The target was a bacterial DUF86 domain-containing protein.

Target sequence: MAVRSLIPPLSDIIEAIERIRAELRDVSIDEFAADWRRRWLVERGVEIVSEASRRLTDELKARHPEIPWQKVAGIGNVLRHDYESIAAPIMWKLAQADLPILERVCREELKAEEKSERRD

Starting antibody Fv, with each chain (H: heavy, L: light) numbered sequentially: VH: QVQLVQSGAEVKKPGASVKVSCKASGYTFTSHFMHWVRQAPGQGLEWMGYIYPKDGSTKYHQNFKDRVTMTRDTSISTAYMELSRLRSDDTAVYYCARFTYSEDDKNGFDYWGQGTTVTVSS VL: DIVMSQSPSSLSASVGDRVTITCKSSQSLDGFSEGFYPLAWYQQKPGKSPKLLIYWASNRASGVPDRFSGSGSGTDFTLTISSLQPEDFATYYCQQVGGTWTFGQGTKLEIK

Co-folded model of the target and the binder:
Amino acid sequence: MAVRSLIPPLSDIIEAIERIRAELRDVSIDEFAADWRRRWLVERGVEIVSEASRRLTDELKARHPEIPWQKVAGIGNVLRHDYESIAAPIMWKLAQADLPILERVCREELKAEEKSERRD
Amino acid sequence: QVQLVQSGAEVKKPGASVKVSCKASGYTFTSHFMHWVRQAPGQGLEWMGYIYPKDGSTKYHQNFKDRVTMTRDTSISTAYMELSRLRSDDTAVYYCARFTYSEDDKNGFDYWGQGTTVTVSS
Amino acid sequence: DIVMSQSPSSLSASVGDRVTITCKSSQSLDGFSEGFYPLAWYQQKPGKSPKLLIYWASNRASGVPDRFSGSGSGTDFTLTISSLQPEDFATYYCQQVGGTWTFGQGTKLEIK
Repeated sequence: MAVRSLIPPLSDIIEAIERIRAELRDVSIDEFAADWRRRWLVERGVEIVSEASRRLTDELKARHPEIPWQKVAGIGNVLRHDYESIAAPIMWKLAQADLPILERVCREELKAEEKSERRD
Repeated sequence: QVQLVQSGAEVKKPGASVKVSCKASGYTFTSHFMHWVRQAPGQGLEWMGYIYPKDGSTKYHQNFKDRVTMTRDTSISTAYMELSRLRSDDTAVYYCARFTYSEDDKNGFDYWGQGTTVTVSS
Repeated sequence: DIVMSQSPSSLSASVGDRVTITCKSSQSLDGFSEGFYPLAWYQQKPGKSPKLLIYWASNRASGVPDRFSGSGSGTDFTLTISSLQPEDFATYYCQQVGGTWTFGQGTKLEIK
């Protein structure tokens, strides 16, 4: 069975997280909750993270078992079905506490993948 | 039934190396990460590192990175841990442990080898 | 490395007692949502290998009796044995799963 490259999904996750962090730099939770445009951008970024995480392999996920990968994969469903006021605190906490950890993991794995491909 | 059987006790002098084996049975050897953990006499558990038998990739704790090498032979479902430049404080029981991961269900070392005593003395 | 500090270091108890062992991490183990804490508990009897008791802080491993339960969040976690049995006298370890895979220093549970 052919193994598809992990570079595209890892890159998608990292880029989405970088954009989310840029949107929230020096932003309070109250400012975030009041700004529908910023919330829309963060929601889309989180959905990209969720979708791309489903394309990661079980081996990669088992290297980083501190991340509850099923919750990452399922966040898009939660955001699509929640009302605006409920989703904002969830997205805020995710961006402040969780996404930096996921970004670090994805950067480590991306570096390893790029190294492997260059040697070939 | 899952079983991890380790090689026998070793007595070594300071400066030598030791290579401990861990033979797996009862599951697909390449489907799970294998970790190594040691326990000095009267002390707690100390994580050393892991190997992924499918591709041989490893991660080592910083304290062992310069002295430990973990390998495997998939044809005989066996993992190995080699610790070099032994010191007296390397005297310990060395365990292999299978890591099981399930997004919904499990996240821990569910099966352990019986342990291999390594004694380092002058 | 994350430091995992257990307390007490040892305790004596009688059969039938309720026992609580705590484990504190030097950094929060909060992951992507509450209830998903990568913390495991192990039981080790003298001369034996450790045995997995609890994973994800509160889930019992296969074959572990109902008297064992885990709880906690953030930095503070507990293992509770609701009615101590003769076979429960052992040393107990917590572990941060992933990252540096750090174990607590252990809690020795002795018969009174």

All structures here were modeled, and every effect on binding is a computed estimate that has not been tested experimentally.

The first variant put arginine in place of H:Phe33, and basically this pushed predicted binding downward. In CDR-H1, the phenylalanine had rested against the target's Ala62 and Arg63, whereas the arginine variant could not be placed reliably on the target. Trading a flat ring for a positive charge beside Arg63 probably cost packing and added repulsion. The starting design remained the incumbent.

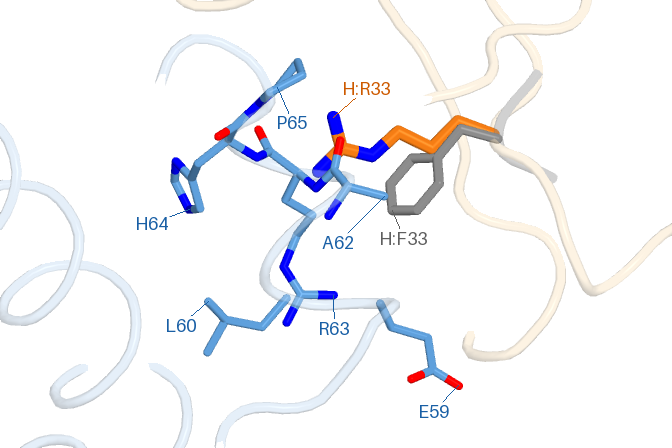
Arginine (orange) in place of H:Phe33 (gray), overlaid on the earlier pose, with target residues including Glu59, Ala62 and Arg63 in blue. Each close-up shows one of several predicted models, with close polar atoms joined by dashes; some don't hold up in repeat predictions, and the text doesn't count them.

For asparagine in place of L:Phe32 together with lysine in place of L:Gly98, the call was that predicted binding went down. The CDR-L1 phenylalanine had lain in a largely hydrophobic patch formed by the target's Ile67, Pro68, Val72, Leu94, Asp98 and Leu102, while the CDR-L3 glycine only grazed Pro65 and Glu66. The variant had no dependable pose. A small amide would seem a poor match for that patch, but the lysine could also have contributed.

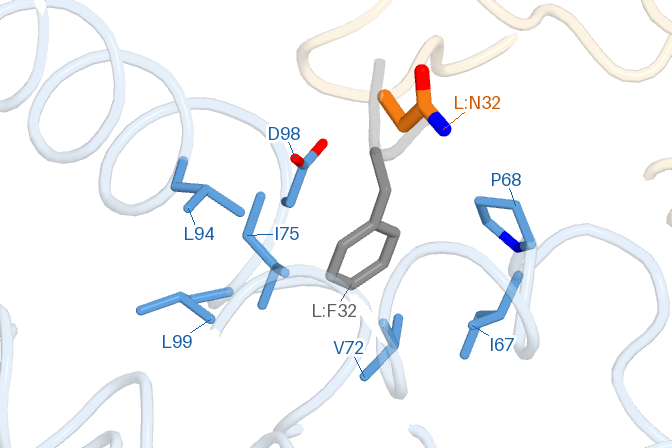
Asparagine in place of L:Phe32, with target residues including Pro68, Val72, Leu94 and Asp98.

Lysine in place of H:Tyr101 was expected to weaken the complex. This CDR-H3 tyrosine had spread across the target's Lys61, Ala62, Pro65 and Trp69, and without it the binding geometry became uncertain. Lysine presumably could not cover the same surface, and it would have brought a like charge toward Lys61.

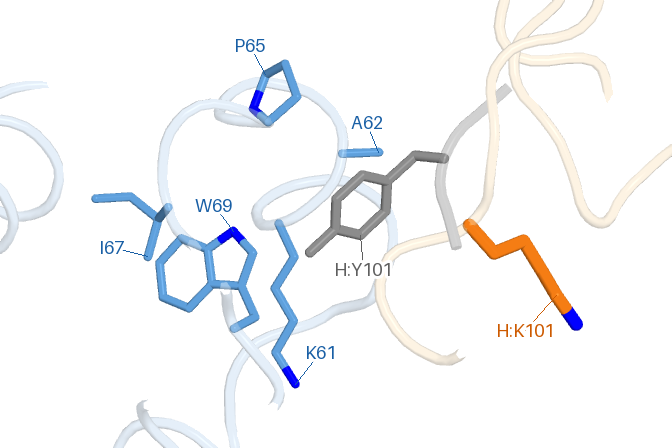
Lysine in place of H:Tyr101, near the target's Lys61, Ala62, Pro65 and Trp69.

The variant with serine in place of H:Thr100 and glutamate in place of L:Phe36 showed a loss in computed affinity. The CDR-H3 threonine had made no persistent contact, while the CDR-L1 phenylalanine leaned on the target's Pro68 and Lys71. Losing the ring was the more obvious suspect, although with paired mutations and no trustworthy model of the complex, an effect on the shape of CDR-H3 could not be excluded.

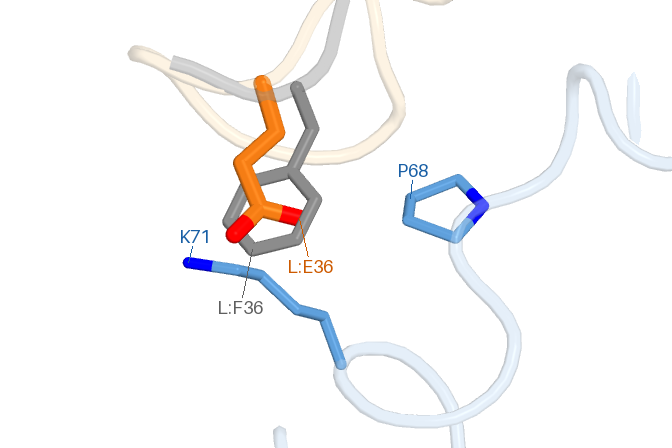
Glutamate in place of L:Phe36, beside the target's Pro68 and Lys71.

Phenylalanine in place of H:Asn107, combined with leucine in place of L:Trp101, pushed modeled binding downward. Both original residues had met the target's Pro65: the CDR-H3 asparagine hydrogen-bonded to its backbone, and the CDR-L3 tryptophan lay against it. The variant found no well-defined placement. The enclosure around the proline may have been disturbed, but the mutations' effects could not be separated.

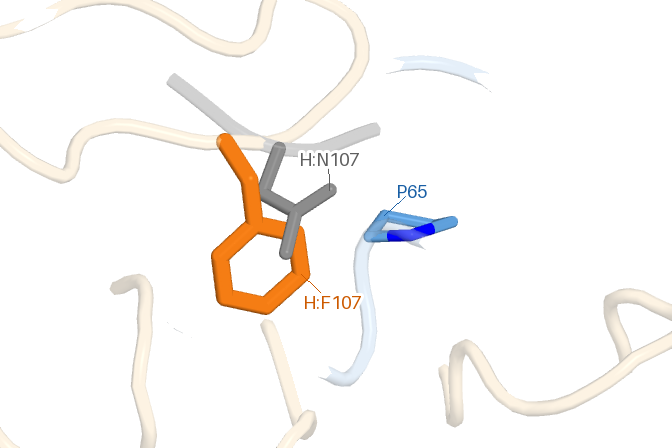
Phenylalanine in place of H:Asn107, beside the target's Pro65.

With glutamate in place of H:Tyr101 and histidine in place of L:Phe32, the prediction was that binding went down. This removed both the tyrosine over the target's Pro65 and Trp69 and the phenylalanine against Val72 and Leu94, and the new contacts could not be assigned. As in the earlier variants at these positions, charged or more polar side chains seemed poor substitutes on a largely nonpolar surface. The starting design was still the incumbent.

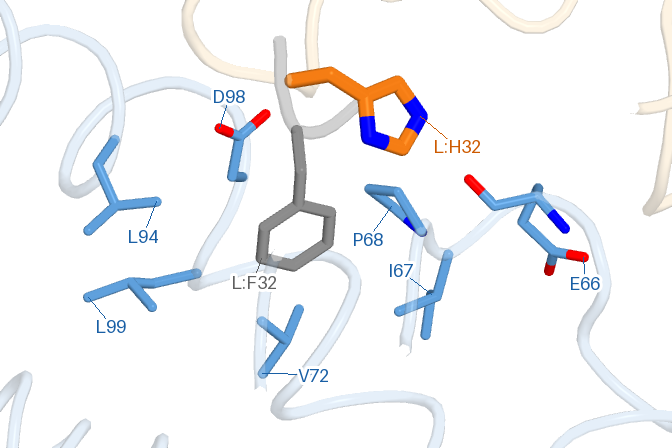
Histidine in place of L:Phe32, with target residues including Ile67, Pro68, Val72 and Leu94.

Serine in place of H:Asp104 was expected to strengthen the complex. Both side chains merely brushed the target's Gln70 from CDR-H3, and elsewhere the salt bridge from H:Lys54 to the target's Glu59 disappeared, so the contacts did not explain the gain. Removing a charge from this acidic stretch of the loop may have helped. The variant became the incumbent, carrying H:Ser104 forward.

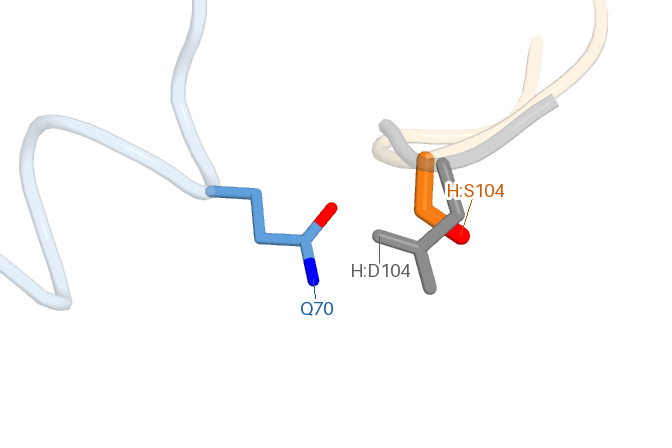
Serine in place of H:Asp104, beside the target's Gln70.

Glycine in place of H:Phe99, along with methionine in place of L:Phe36, brought a large loss in predicted affinity. In the incumbent, H:Phe99 of CDR-H3 pressed on the target's Pro65 and L:Phe36 on Lys71. The variant's position on the target was unresolved. Glycine would leave a gap beside the proline and could loosen the loop, though the methionine's share of the loss was unknown.

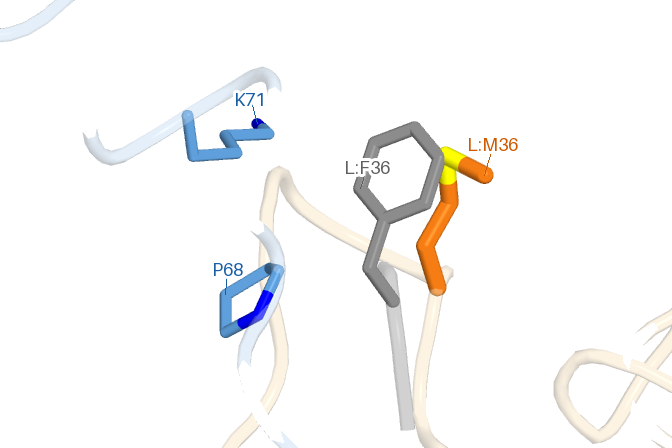
Methionine in place of L:Phe36, overlaid on the earlier pose with the target's Pro68 and Lys71.

Glycine in place of L:Ser33 moved predicted binding upward. The CDR-L1 serine had lain against the target's Lys71 and hydrogen-bonded to it, whereas glycine made only glancing contact with Lys71, Lys93 and Asp98. Direct contacts therefore did not account for the result, but glycine's backbone freedom may have let the loop settle more comfortably around neighboring L:Phe32. The new incumbent carried L:Gly33 as well as H:Ser104.

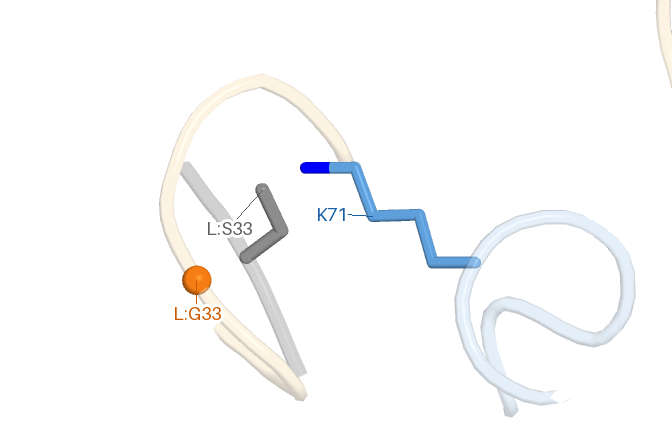
Glycine in place of L:Ser33, beside the target's Lys71.

For lysine in place of L:Gly99, the call was that modeled binding fell sharply. The CDR-L3 glycine had used its backbone to hydrogen-bond to the target's Glu66. Lysine lay against Glu66 but lost that bond and formed no salt bridge with it, despite the opposite charges. In the heavy chain, packing was lost between H:Phe33 and Glu59, H:Tyr50 and Arg63, and H:Glu103 and Lys61, although the H:Lys54 salt bridge to Glu59 returned. Such distant changes suggested that the long side chain had shifted the whole Fv on the target.

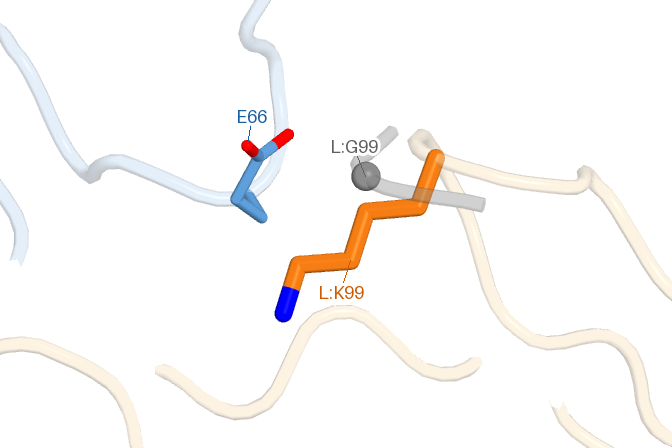
Lysine in place of L:Gly99, beside the target's Glu66.

Tyrosine in place of H:Asn107 and threonine in place of L:Gly31 were together expected to strengthen the complex. By now the asparagine only skimmed the target's Pro65, and the tyrosine made no lasting contact. In CDR-L1, where glycine had scarcely reached the target's Pro68 and Asp98, threonine hydrogen-bonded to the backbone of Glu66. Meanwhile L:Trp56 came to rest on Pro65, and L:Phe36 left Lys71. The new hydrogen bond was a plausible contributor, but neither mutation was tested alone. Both passed into the incumbent.

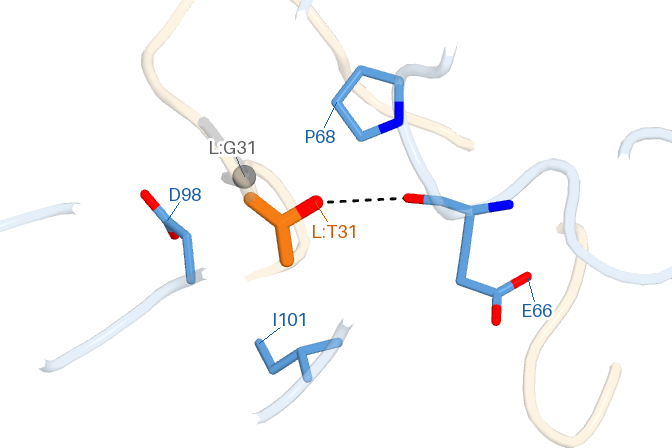
Threonine in place of L:Gly31, with the target's Glu66, Pro68, Asp98 and Ile101.

The variant with glutamate in place of H:Lys59 lost computed affinity. The CDR-H2 lysine had formed a salt bridge with the target's Glu108, while glutamate held no stable contact, as one would expect of an acid facing another acid. L:Thr31 also lost its hydrogen bond, and L:Phe36 moved from the target's Glu66 and Ile67 back to Lys71. H:Tyr107 gained packing on Pro65 and a hydrogen bond to its backbone, which apparently did not compensate.

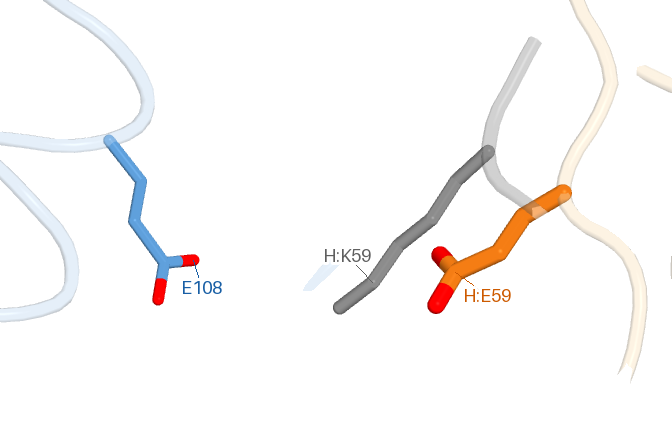
Glutamate in place of H:Lys59, with the target's Glu108.

Aspartate in place of L:Glu34 left predicted binding basically where it was. The CDR-L1 glutamate had hydrogen-bonded through its backbone to the target's Lys71, and aspartate only lightly touched Pro68 and Lys71. L:Thr31 exchanged its bond to the Glu66 backbone for packing on Pro68. The loop seemed to have nearly equivalent arrangements, with neither hydrogen bond indispensable. The incumbent kept L:Glu34.

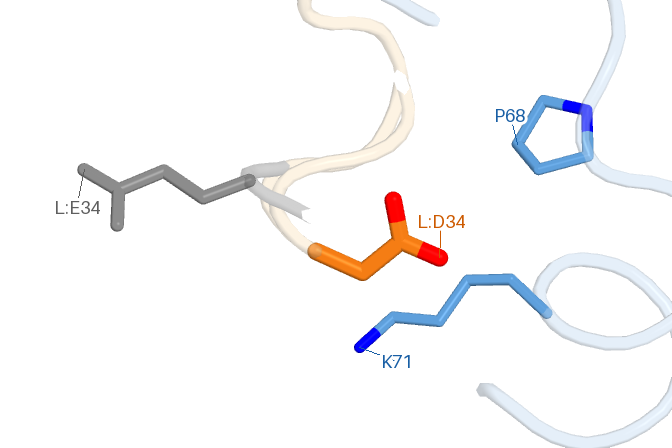
Aspartate in place of L:Glu34, near the target's Pro68 and Lys71.

With alanine in place of both H:Lys106 and L:Gly99, the prediction was that binding went down. The CDR-H3 lysine had only just reached the target's Gln70, and its replacement made no consistent contact. L:Ala99 kept the backbone hydrogen bond to Glu66 and added packing there, but L:Trp56 came off Pro65. Even a methyl group might have crowded this position, in keeping with the earlier lysine result, though the heavy-chain mutation could equally have been responsible.

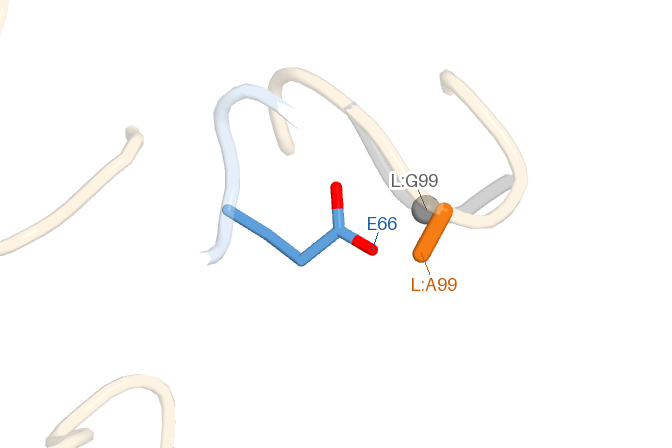
Alanine in place of L:Gly99, beside the target's Glu66.

Asparagine in place of H:Phe99 was expected to weaken the complex greatly. The ring that had covered the target's Pro65 was gone, and no reliable binding mode emerged. Here the mutation stood alone, and it agreed with the large loss seen when glycine was tried as part of a pair. The proline appeared to need a broad nonpolar partner at this position.

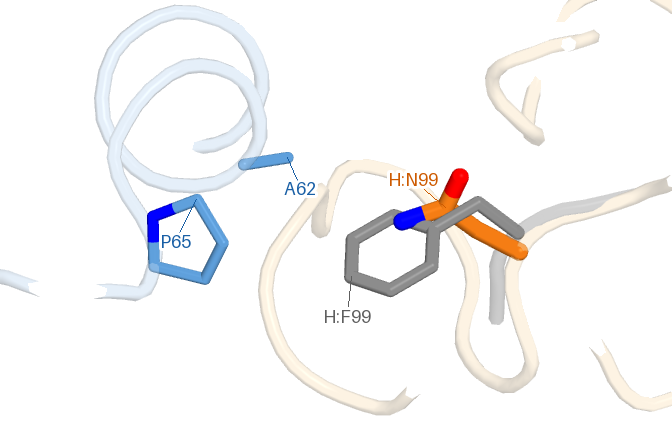
Asparagine in place of H:Phe99, overlaid on the earlier pose with the target's Ala62 and Pro65.

Aspartate in place of H:Glu103, paired with phenylalanine in place of H:Lys106, gave a loss in modeled affinity. Despite lying near the target's Asp58, the CDR-H3 glutamate had formed a salt bridge with Lys61 and nestled against Lys61, Trp69 and Gln70. Aspartate made only a hydrogen bond from its backbone to Gln70. H:Phe106 grazed Pro65 where lysine had grazed Gln70, and L:Trp56 again lost its hold on Pro65. Aspartate was probably too short for the salt bridge, but both variants lacking H:Lys106 fared worse, so that lysine may also have mattered.

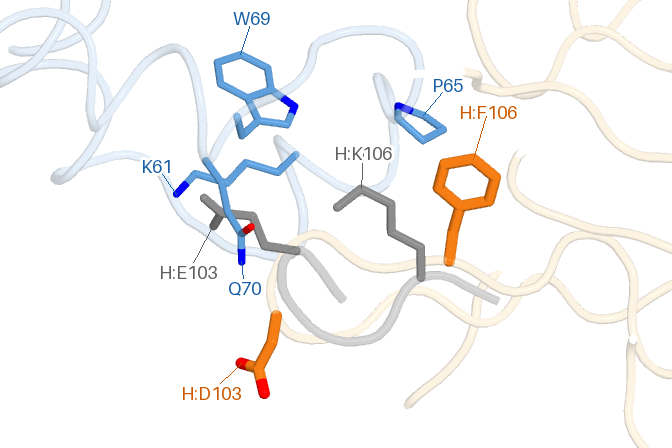
Aspartate in place of H:Glu103 and phenylalanine in place of H:Lys106, with the target's Lys61, Pro65, Trp69 and Gln70.

The best design overall was thus the incumbent carrying H:Ser104, H:Tyr107, L:Thr31 and L:Gly33. It ranked far above the start in predicted binding, and its modeled interface was well defined.

Final sequence: VH: QVQLVQSGAEVKKPGASVKVSCKASGYTFTSHFMHWVRQAPGQGLEWMGYIYPKDGSTKYHQNFKDRVTMTRDTSISTAYMELSRLRSDDTAVYYCARFTYSESDKYGFDYWGQGTTVTVSS VL: DIVMSQSPSSLSASVGDRVTITCKSSQSLDTFGEGFYPLAWYQQKPGKSPKLLIYWASNRASGVPDRFSGSGSGTDFTLTISSLQPEDFATYYCQQVGGTWTFGQGTKLEIK

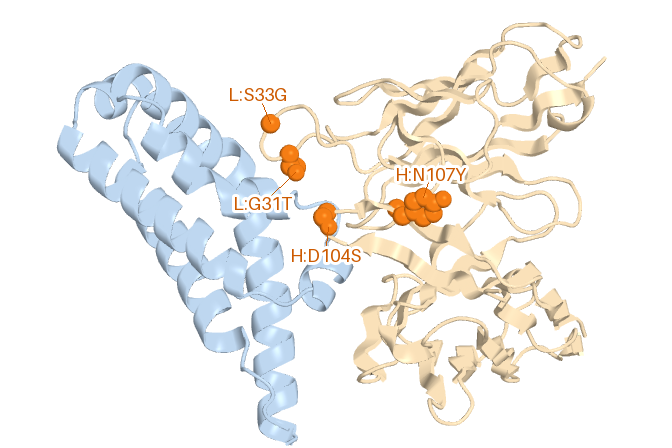
The final complex, with the target in pale blue, the binder in pale orange and the side chains that differ from the start as orange spheres.

Taken together, the predictions favored a binder that surrounded the target's Pro65 to Pro68 loop with aromatic side chains. H:Phe99, H:Tyr101, L:Trp56 and L:Trp101 enclosed Pro65 with help from L:Val97, while H:Phe33 covered the adjoining helix at Glu59, Ala62 and Arg63. Single mutations supported keeping rings at H:Phe33, H:Tyr101 and above all H:Phe99. The case for L:Phe32 in the hydrophobic patch around Val72 and Leu94, for L:Phe36 along the target loop and for L:Trp101 rested on paired mutations.

Around that core, the models preferred a positive side chain at H:Lys59 facing the target's Glu108 and, less certainly, the full reach of H:Glu103 toward Lys61. They also favored small, neutral H:Ser104, flexible L:Gly33, the pairing of L:Thr31 with H:Tyr107, and L:Gly99 where the backbone approached Glu66. The changes to avoid were charged or small polar replacements for the core rings, bulk at L:Gly99, and an acid opposite the target's Glu108.